Substitutions in an antibody Fv modelled against an archaeal PUA domain

The target was the PUA domain of the probable tRNA pseudouridine synthase B from Archaeoglobus fulgidus: LPKIVIKDSAVDAICHGANLSVRGVAYVEKNVKKDSTVAIFTLKNELVAIGRALMDAEDIYRLKKGIAADIQRVMM

The starting binder was an antibody Fv: VH: QVQLVQSGAEVKKPGSSVKVSCKASGYTFSNQLISWVRQAPGQGLEWMGRIIIIFGITNYAQKFQGRVTITADKSTSTAYMELSSLRSEDTAVYYCARLNIGGKKIRGFRYWGQGTTVTVSS VL: QSVLTQPPSASGTPGQRVTISCSGSSSNFRNLRINWYQQLPGTAPKLLIYDNNKRPRGVPDRFSGSKSGTSASLAISGLQSEDEADYYCAAYDSSLVANVFGGGIKLTVL

Predicted structure:
Amino acid sequence: LPKIVIKDSAVDAICHGANLSVRGVAYVEKNVKKDSTVAIFTLKNELVAIGRALMDAEDIYRLKKGIAADIQRVMM
Amino acid sequence: QVQLVQSGAEVKKPGSSVKVSCKASGYTFSNQLISWVRQAPGQGLEWMGRIIIIFGITNYAQKFQGRVTITADKSTSTAYMELSSLRSEDTAVYYCARLNIGGKKIRGFRYWGQGTTVTVSS
Amino acid sequence: QSVLTQPPSASGTPGQRVTISCSGSSSNFRNLRINWYQQLPGTAPKLLIYDNNKRPRGVPDRFSGSKSGTSASLAISGLQSEDEADYYCAAYDSSLVANVFGGGIKLTVL
Repeated sequence: LPKIVIKDSAVDAICHGANLSVRGVAYVEKNVKKDSTVAIFTLKNELVAIGRALMDAEDIYRLKKGIAADIQRVMM
Repeated sequence: QVQLVQSGAEVKKPGSSVKVSCKASGYTFSNQLISWVRQAPGQGLEWMGRIIIIFGITNYAQKFQGRVTITADKSTSTAYMELSSLRSEDTAVYYCARLNIGGKKIRGFRYWGQGTTVTVSS
Repeated sequence: QSVLTQPPSASGTPGQRVTISCSGSSSNFRNLRINWYQQLPGTAPKLLIYDNNKRPRGVPDRFSGSKSGTSASLAISGLQSEDEADYYCAAYDSSLVANVFGGGIKLTVL
């Protein structure tokens, strides 16, 4: 699966039921496309969740606000 | 059956530290988010912080930043909260509580410890 | 100022319906998922409602939750003397990276 790496504060938010905001993204693979299934990892490369991208990778990099992914399943 | 059992009551002097334990029984300790919540006499509930055990990620309420440390020992299924530089205002009942993590939605703090009374007096 | 605001007290009589409120700022509150806790004297809080309006297993259906705009409500129908307790609304606030509790409301059953 295409991969998104997220900050610790975003891990906390996702574990409390939030979706992934662009502000929470630390790194996004260039093959992330809108509506694709993505795997969401901690900075230590640990799987947190499976989600659906709501933006392409370029938009996730460029935008300062917005929801990058809808969380479908927290994998814990 | 999930159960959270906390350490016993403590009496402390100002300036000292207290470390309260919270032993979890039941399945899968490492998949838990453990929060600490306190309640001063006659007052409301106040969230102090949490640990996401599987990732070792901690976060603390701004009020307690620098004074509180939350840890977990997976081998004993025990979470700890240590509060330093105690003041009389820290006199409270301290609870641990478990947030259910998993699936699509979070279900609030369903499981609570019995509470640990900490009294700070000169 | 608290993120979540509750009146300090409410009262009702046995058999009646009482509604307990919780409010906050419209921009932040709209995004919160509200949980409700009951705390009987001398006991740990008990989860009554999560995710605005959902009941955990074992909570009677006479407890119900709702949320709109800048307010949320816990309704208790068929009020009983054992419902006399403190009630807290609570949420995870992602802007603060924190859980927040309202100040609590003491419900007296007369």

The site centred on a helical stretch of the target carrying D8, S9, V11, D12, A13, C15 and H16, beside a largely nonpolar patch that included T42, V48, V74 and M76. Numbering is sequential along each chain, and binder residues are marked heavy or light. All structures and outcomes were computed, and no binding was measured.

In the starting design, the first baseline, target D12 formed a salt bridge with heavy R50 and a hydrogen bond with light Y92. Target H16 lay against heavy L33, heavy L99 and light Y92. Heavy I52, I54, F55, I57 and I101 together covered the surface around target V11, C15 and M76.

The variant heavy F55I + light Y92V was predicted to lose affinity. It could not be placed reliably on the target. In the baseline, heavy F55 in CDR-H2 had spanned target V11, T42, E46, V48 and M76, while light Y92 in CDR-L3 had covered target D12, A13 and H16. Shorter, branched side chains probably could not match the reach of these rings, and valine has no hydroxyl to offer target D12. Either substitution could have been responsible, and neither was kept.

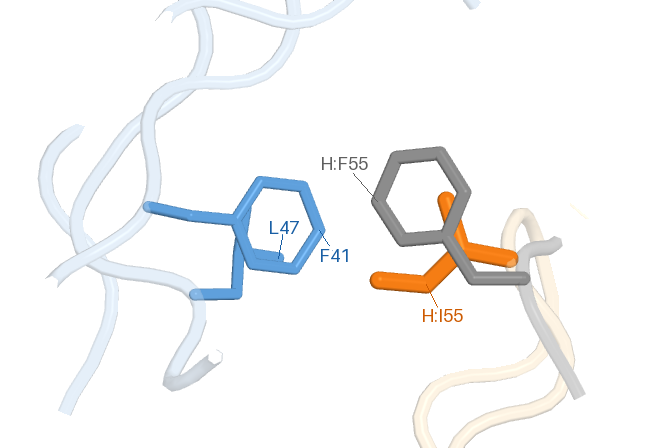
Heavy F55I near target F41 and L47, with the previous binder overlaid on the new pose (old side chain gray, new one orange, target residues blue). Dashes in these pictures mark polar contacts in a single prediction; the text counts only contacts that most of the models share.

For binding to the target, heavy Q32S + heavy R107K + light S94E was modelled as beneficial. Heavy R107 in CDR-H3 had made no steady contact, whereas the lysine lay against target H16 and G17. Light E94 rested on target A13, which the serine had only grazed. Heavy position 32 stayed out of contact, and light V97 lost its packing against target D12. Closer packing along the helix may have explained the gain, although no substitution was isolated. This variant became the baseline.

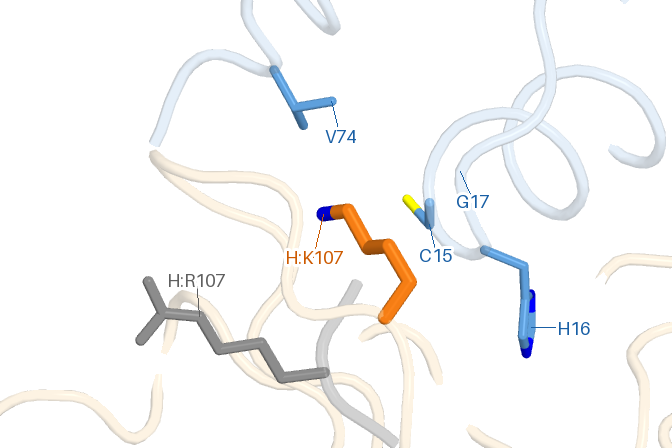
Heavy R107K with target C15, H16, G17 and V74.

Modelling heavy I57F + light R33N suggested much poorer binding. No dependable complex emerged. Heavy I57 had fitted against target D8 and V11, and light R33 in CDR-L1 had hydrogen-bonded to the backbone of target G17. A phenyl ring may have crowded the helix, or asparagine may have been too short to reach that backbone. The baseline was retained.

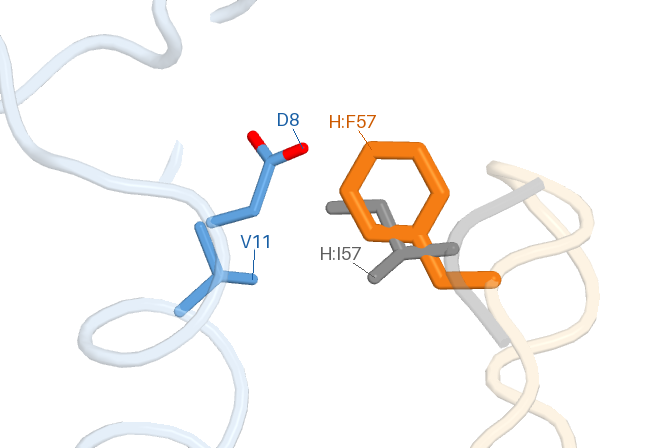
Heavy I57F with target D8 and V11.

Introducing heavy S32Q + heavy G56D + heavy K105P probably decreased predicted affinity. None of these positions had been in steady contact, and afterwards only heavy D56 brushed the target, at K44. Elsewhere, heavy F55 gained contacts with target K44 and L47, and heavy K104 bonded to the backbone of target Q72. However, light V97 left target S9, and light N99 lost its hydrogen bond to target H16. The peripheral gains apparently did not repay a looser hold on the helix, and the variant was set aside.

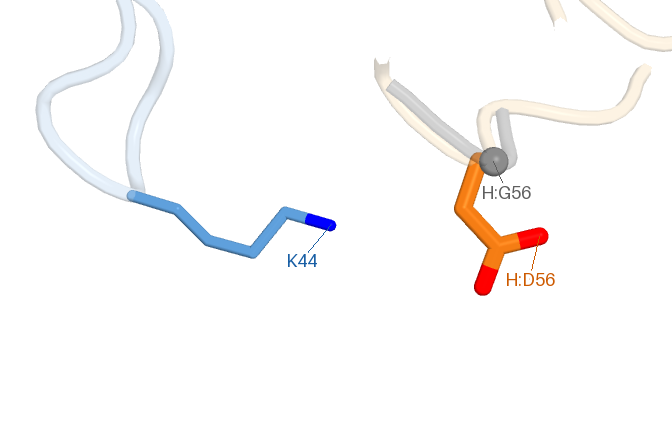
Heavy G56D with target K44.

With heavy G108A + light N31S, affinity was expected to increase. Neither position touched the target steadily before or after, so the contacts did not explain the result. Alanine restricts the backbone more than glycine and might have steadied CDR-H3 beside heavy K107, but the light substitution could equally have contributed. Both were carried forward.

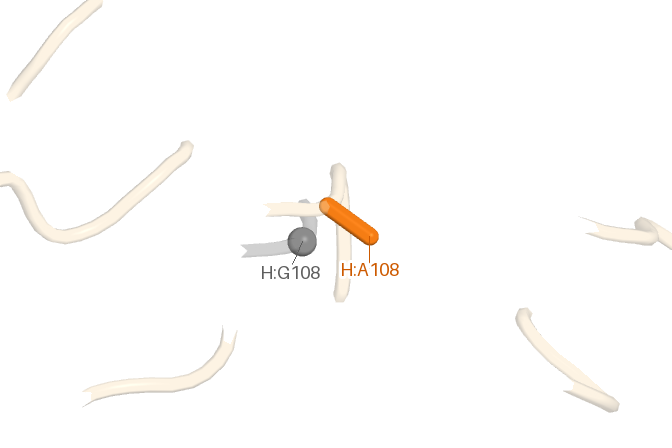
Heavy G108A, with no target residue close enough to be drawn.

The predicted outcome for heavy K107F + light Y92N, relative to the baseline, was a large loss. The binder had no well-defined position on the target. Both original residues had lain against target H16, and light Y92 had also hydrogen-bonded to target D12. Asparagine kept polarity but gave up the tyrosine's length and flat surface, while phenylalanine put a rigid ring in place of a flexible, charged chain. Together they may have dismantled the enclosure around target H16, and neither was adopted.

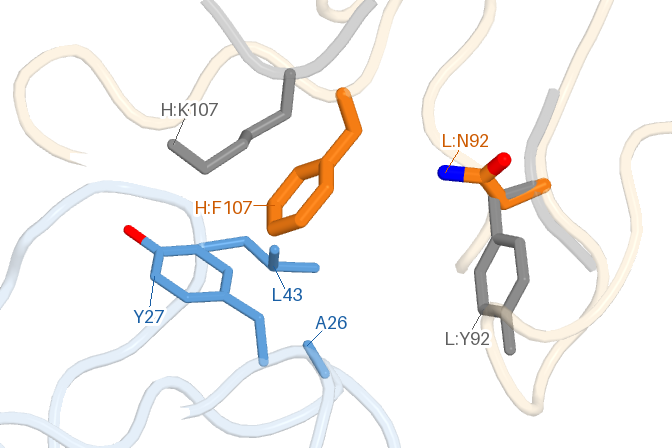
Heavy K107F + light Y92N with target A26, Y27 and L43, the previous binder overlaid on the new pose.

Heavy G102Y + light Y92M + light N99T was predicted to bind far more weakly. The bound arrangement was too uncertain to interpret. The substitutions removed the light Y92 hydroxyl that had bonded to target D12 and the light N99 amide that had bonded to target H16. They also placed a large ring at heavy G102, which had only skimmed target M76. Lost polar contacts and a distorted CDR-H3 were both plausible causes, and the baseline stood.

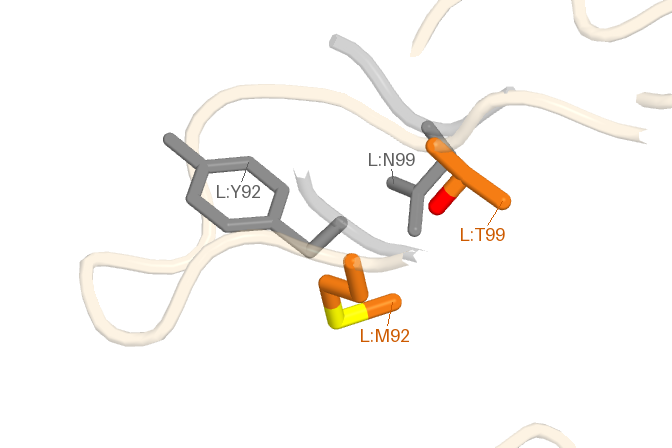
Light Y92M + light N99T, the previous binder overlaid on the new pose, with no target residue close enough to be drawn.

For modelled binding, heavy L33S + heavy G102Y was very harmful. No reliable complex was obtained. Heavy L33 in CDR-H1 had provided a nonpolar surface for target H16, which a small, polar serine would hardly supply. Heavy G102Y had now appeared in two large losses, suggesting that the loop needed glycine's size or flexibility, though each time another contact residue had also changed. The variant was dropped.

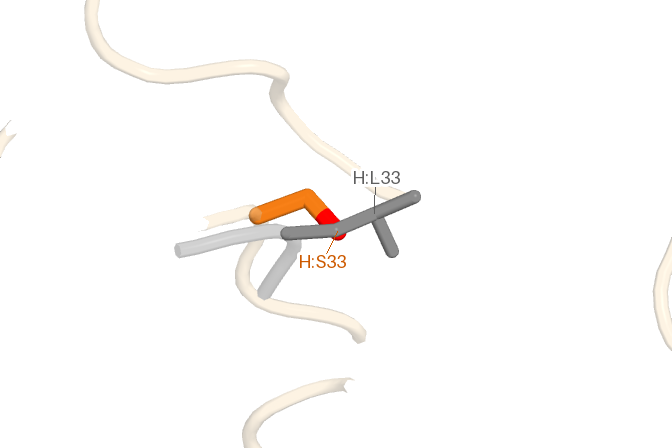
Heavy L33S, the previous binder overlaid on the new pose, with no target residue close enough to be drawn.

Modelling heavy R50H + light N99Y suggested better binding. Heavy H50 replaced the salt bridge to target D12 with a hydrogen bond, and light Y99 packed against target H16 where the asparagine had hydrogen-bonded. Target D12 gained a bond from heavy N59 and lost the one from light Y92. Heavy G103 formed a backbone hydrogen bond with target V74, and light R33 reached target A18. The aspartate thus seemed well served by compact hydrogen-bonding partners, and the target histidine by an aromatic neighbour. The pair entered the baseline, with their separate shares unknown.

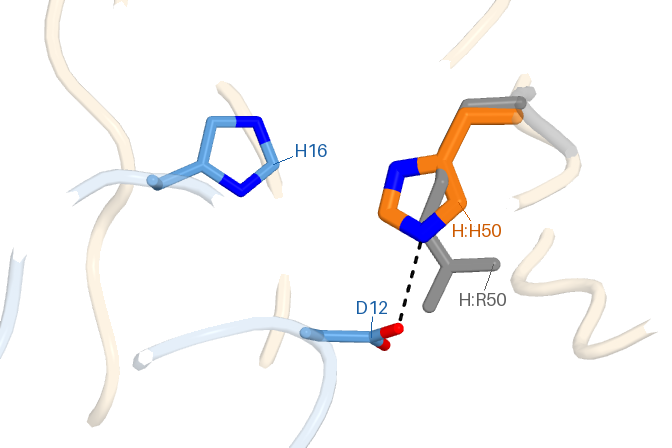
Heavy R50H with target D12 and H16.

Introducing heavy I101S + heavy K107L sharply decreased predicted affinity. The variant found no convincing placement. Heavy I101 had bridged the sulfur-containing side chains of target C15 and M76, a hydrophobic surface poorly suited to serine. Leucine at heavy position 107 removed the charge and added branching beside target H16 and G17. Either change could have loosened CDR-H3, and both were discarded.

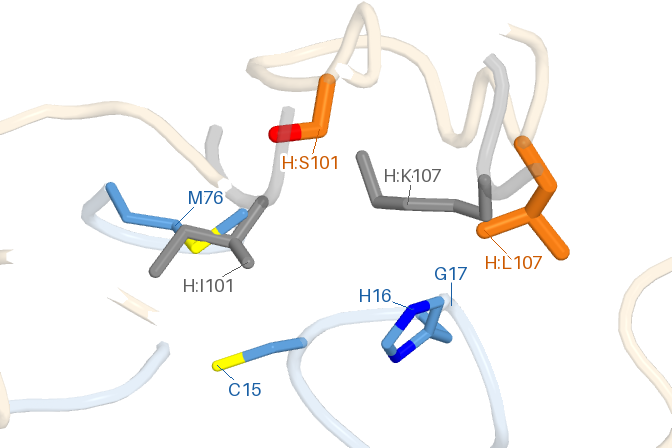
Heavy I101S + heavy K107L with target C15, H16, G17 and M76.

With heavy H50R + light R30E, affinity was expected to fall steeply. New contacts could not be assigned with confidence. Heavy H50 had hydrogen-bonded to target D12, while light R30 had made no steady contact. Arginine had been accommodated at heavy position 50 earlier, so it may have fitted less well once light Y99 was present. The charge reversal in CDR-L1 could also have acted indirectly. The baseline was unchanged.

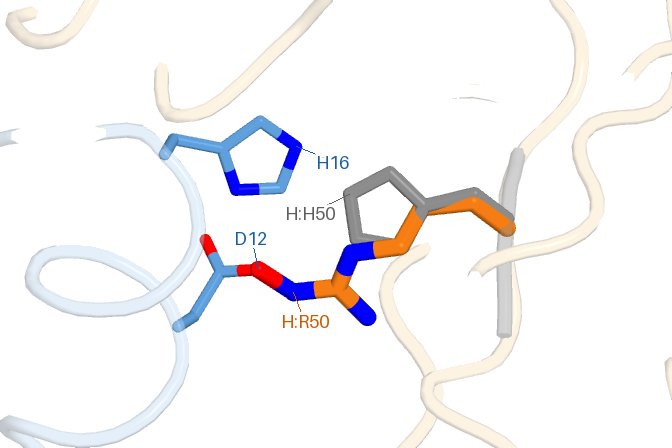
Heavy H50R with target D12 and H16, the previous binder overlaid on the new pose.

Against the baseline, the computed outcome for heavy H50R + heavy I57L was a large loss. The salt bridge to target D12 returned, as did the hydrogen bond from light Y92, and heavy L57 still touched target D8 and V11. However, heavy I52 came away from target V11 and D12, and heavy N59 lost its bond to that aspartate. The longer arginine may have displaced its neighbours in CDR-H2. Restoring a salt bridge did not ensure a better interface, and the variant was not kept.

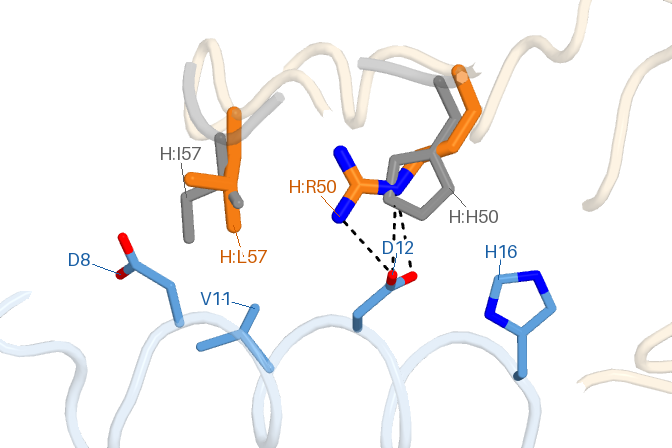
Heavy H50R + heavy I57L with target D8, V11, D12 and H16.

Heavy K104T + heavy K107T was predicted to make no real difference. Heavy position 104 remained out of contact, and heavy T107 met target H16 and G17 as the lysine had, implying that a positive charge was not essential there. The backbone bond from heavy G103 to target V74 disappeared, while heavy K105 settled against that valine and light E94 bonded to target S21. These changes appeared to cancel, and the baseline kept both lysines.

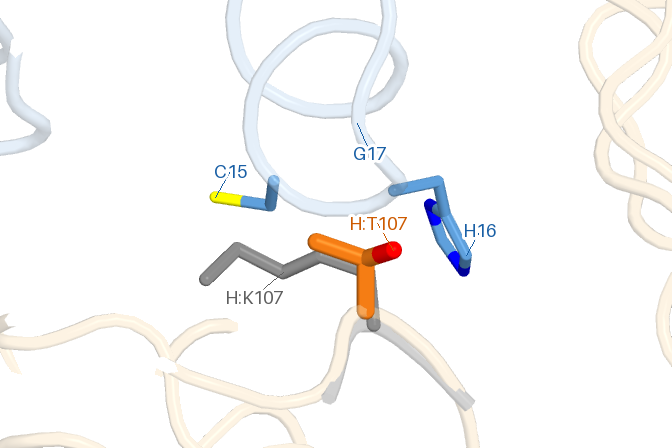
Heavy K107T with target C15, H16 and G17.

For predicted binding, heavy F55L + heavy F109Y was inconsequential. Heavy F55 had covered target V11, T42, E46 and V48, whereas the smaller leucine reached only target E46 and M76. Heavy I52 and I54 also lost packing. In CDR-H3, heavy Y109 packed against and hydrogen-bonded to target H16, which the phenylalanine had scarcely reached. The added hydroxyl may have offset the thinner hydrophobic cover. Neither substitution was carried forward.

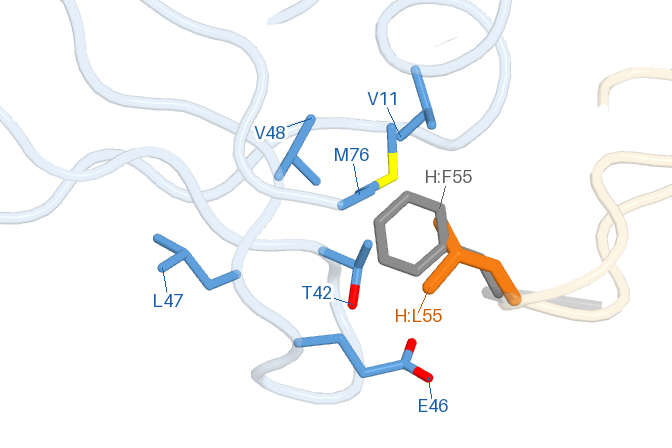
Heavy F55L with target V11, T42, E46, L47, V48 and M76.

Modelling heavy I101Y + heavy G102L + heavy K107L suggested much poorer binding. Heavy Y101 kept the contacts with target C15 and M76, added target V74 and bonded to the backbone of target C15. Yet heavy L102 made no steady contact, and heavy L107 no longer reached target G17. Heavy L33, H50 and I52 lost packing against target H16, D12 and V11, respectively. A bulkier CDR-H3 had probably shifted the binder away from its central contacts, and the variant was rejected.

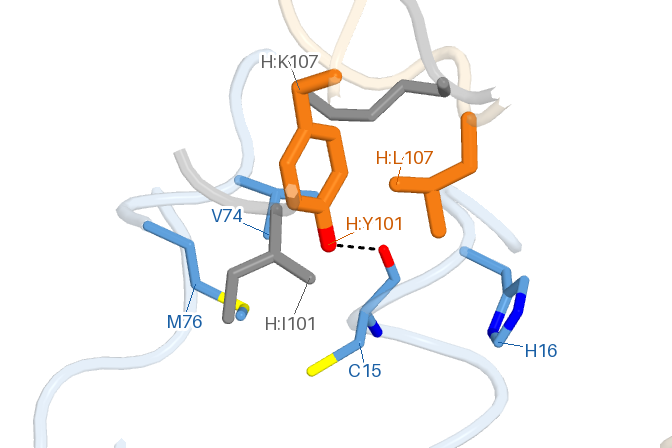
Heavy I101Y + heavy K107L with target C15, H16, V74 and M76, the previous binder overlaid on the new pose.

Introducing heavy N31L + heavy I57L left predicted affinity about unchanged. Heavy L31 lost the asparagine's contact with target M76, while heavy L57 preserved those with target D8 and V11. Heavy I52 and I54 gave up some packing, but heavy F55 reached target M75, heavy K107 reached target V74 and light E94 bonded to target S21. Tolerance of heavy I57L here pointed to heavy H50R as the likelier cause of the loss when those two were combined. The baseline was retained.

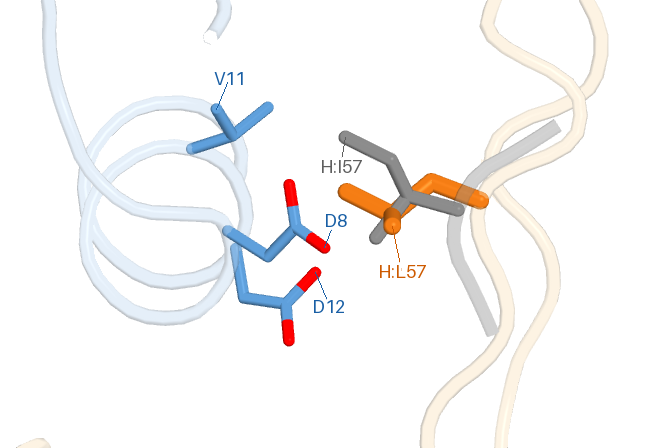
Heavy I57L with target D8, V11 and D12.

With heavy H50Y + heavy I57N + light Y99W, affinity was expected to hold steady. Heavy Y50 maintained the hydrogen bond to target D12 and also touched target H16. Heavy N57 exchanged packing against target D8 and V11 for a bond to target D12, and light W99 added a hydrogen bond to the packing on target H16. Heavy F55 gained target C15 but left target T42 and E46, and heavy I52 left target V11. Extra polar contacts seemed to balance the lost packing, and the variant was not adopted.

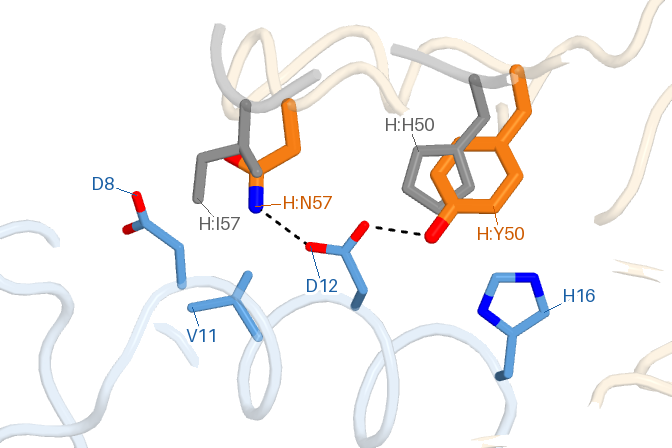
Heavy H50Y + heavy I57N with target D8, V11, D12 and H16.

The predicted outcome for heavy I52F + heavy G102F, compared with the baseline, was a large loss. No trustworthy bound arrangement was found. Heavy I52 had nestled against target V11, D12 and C15, where a phenyl ring may not have fitted. Heavy G102 had only grazed target V74 and M76, and enlarging it may again have disturbed the loop. Neither substitution was kept.

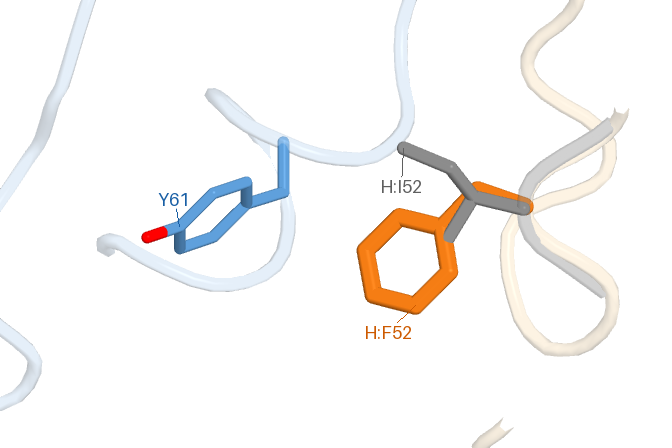
Heavy I52F with target Y61, the previous binder overlaid on the new pose.

The best design overall carried heavy Q32S + R50H + R107K + G108A and light N31S + S94E + N99Y. It was predicted to bind far better than the starting Fv, with moderate confidence in the modelled interface. Its sequence was: VH: QVQLVQSGAEVKKPGSSVKVSCKASGYTFSNSLISWVRQAPGQGLEWMGHIIIIFGITNYAQKFQGRVTITADKSTSTAYMELSSLRSEDTAVYYCARLNIGGKKIKAFRYWGQGTTVTVSS VL: QSVLTQPPSASGTPGQRVTISCSGSSSNFRSLRINWYQQLPGTAPKLLIYDNNKRPRGVPDRFSGSKSGTSASLAISGLQSEDEADYYCAAYDESLVAYVFGGGIKLTVL

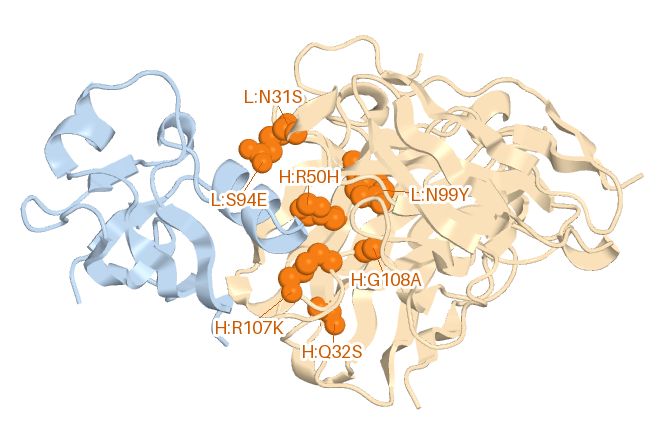
The final complex, with the target pale blue, the binder pale orange and side chains that differ from the start as orange spheres.

Because substitutions always came in groups, preferences at single positions remained inferences. The predictions favored a binder that surrounded target D12 and H16. The aspartate was best served by hydrogen-bond donors, namely histidine or tyrosine at heavy position 50, supported by heavy N59. Target H16 suited nonpolar and aromatic neighbours: heavy L33 and L99, light Y92, and tyrosine or tryptophan at light position 99, with lysine or threonine at heavy position 107. The adjoining surface of target V11, C15 and M76 favored isoleucine at heavy positions 52 and 101, with phenylalanine or leucine at heavy position 55. Heavy position 57 tolerated isoleucine, leucine or asparagine. The predictions disfavored variants that replaced light Y92, enlarged heavy G102, put an aromatic ring at heavy position 52, 57 or 101, put leucine or phenylalanine at heavy position 107, or restored heavy R50 alongside light Y99.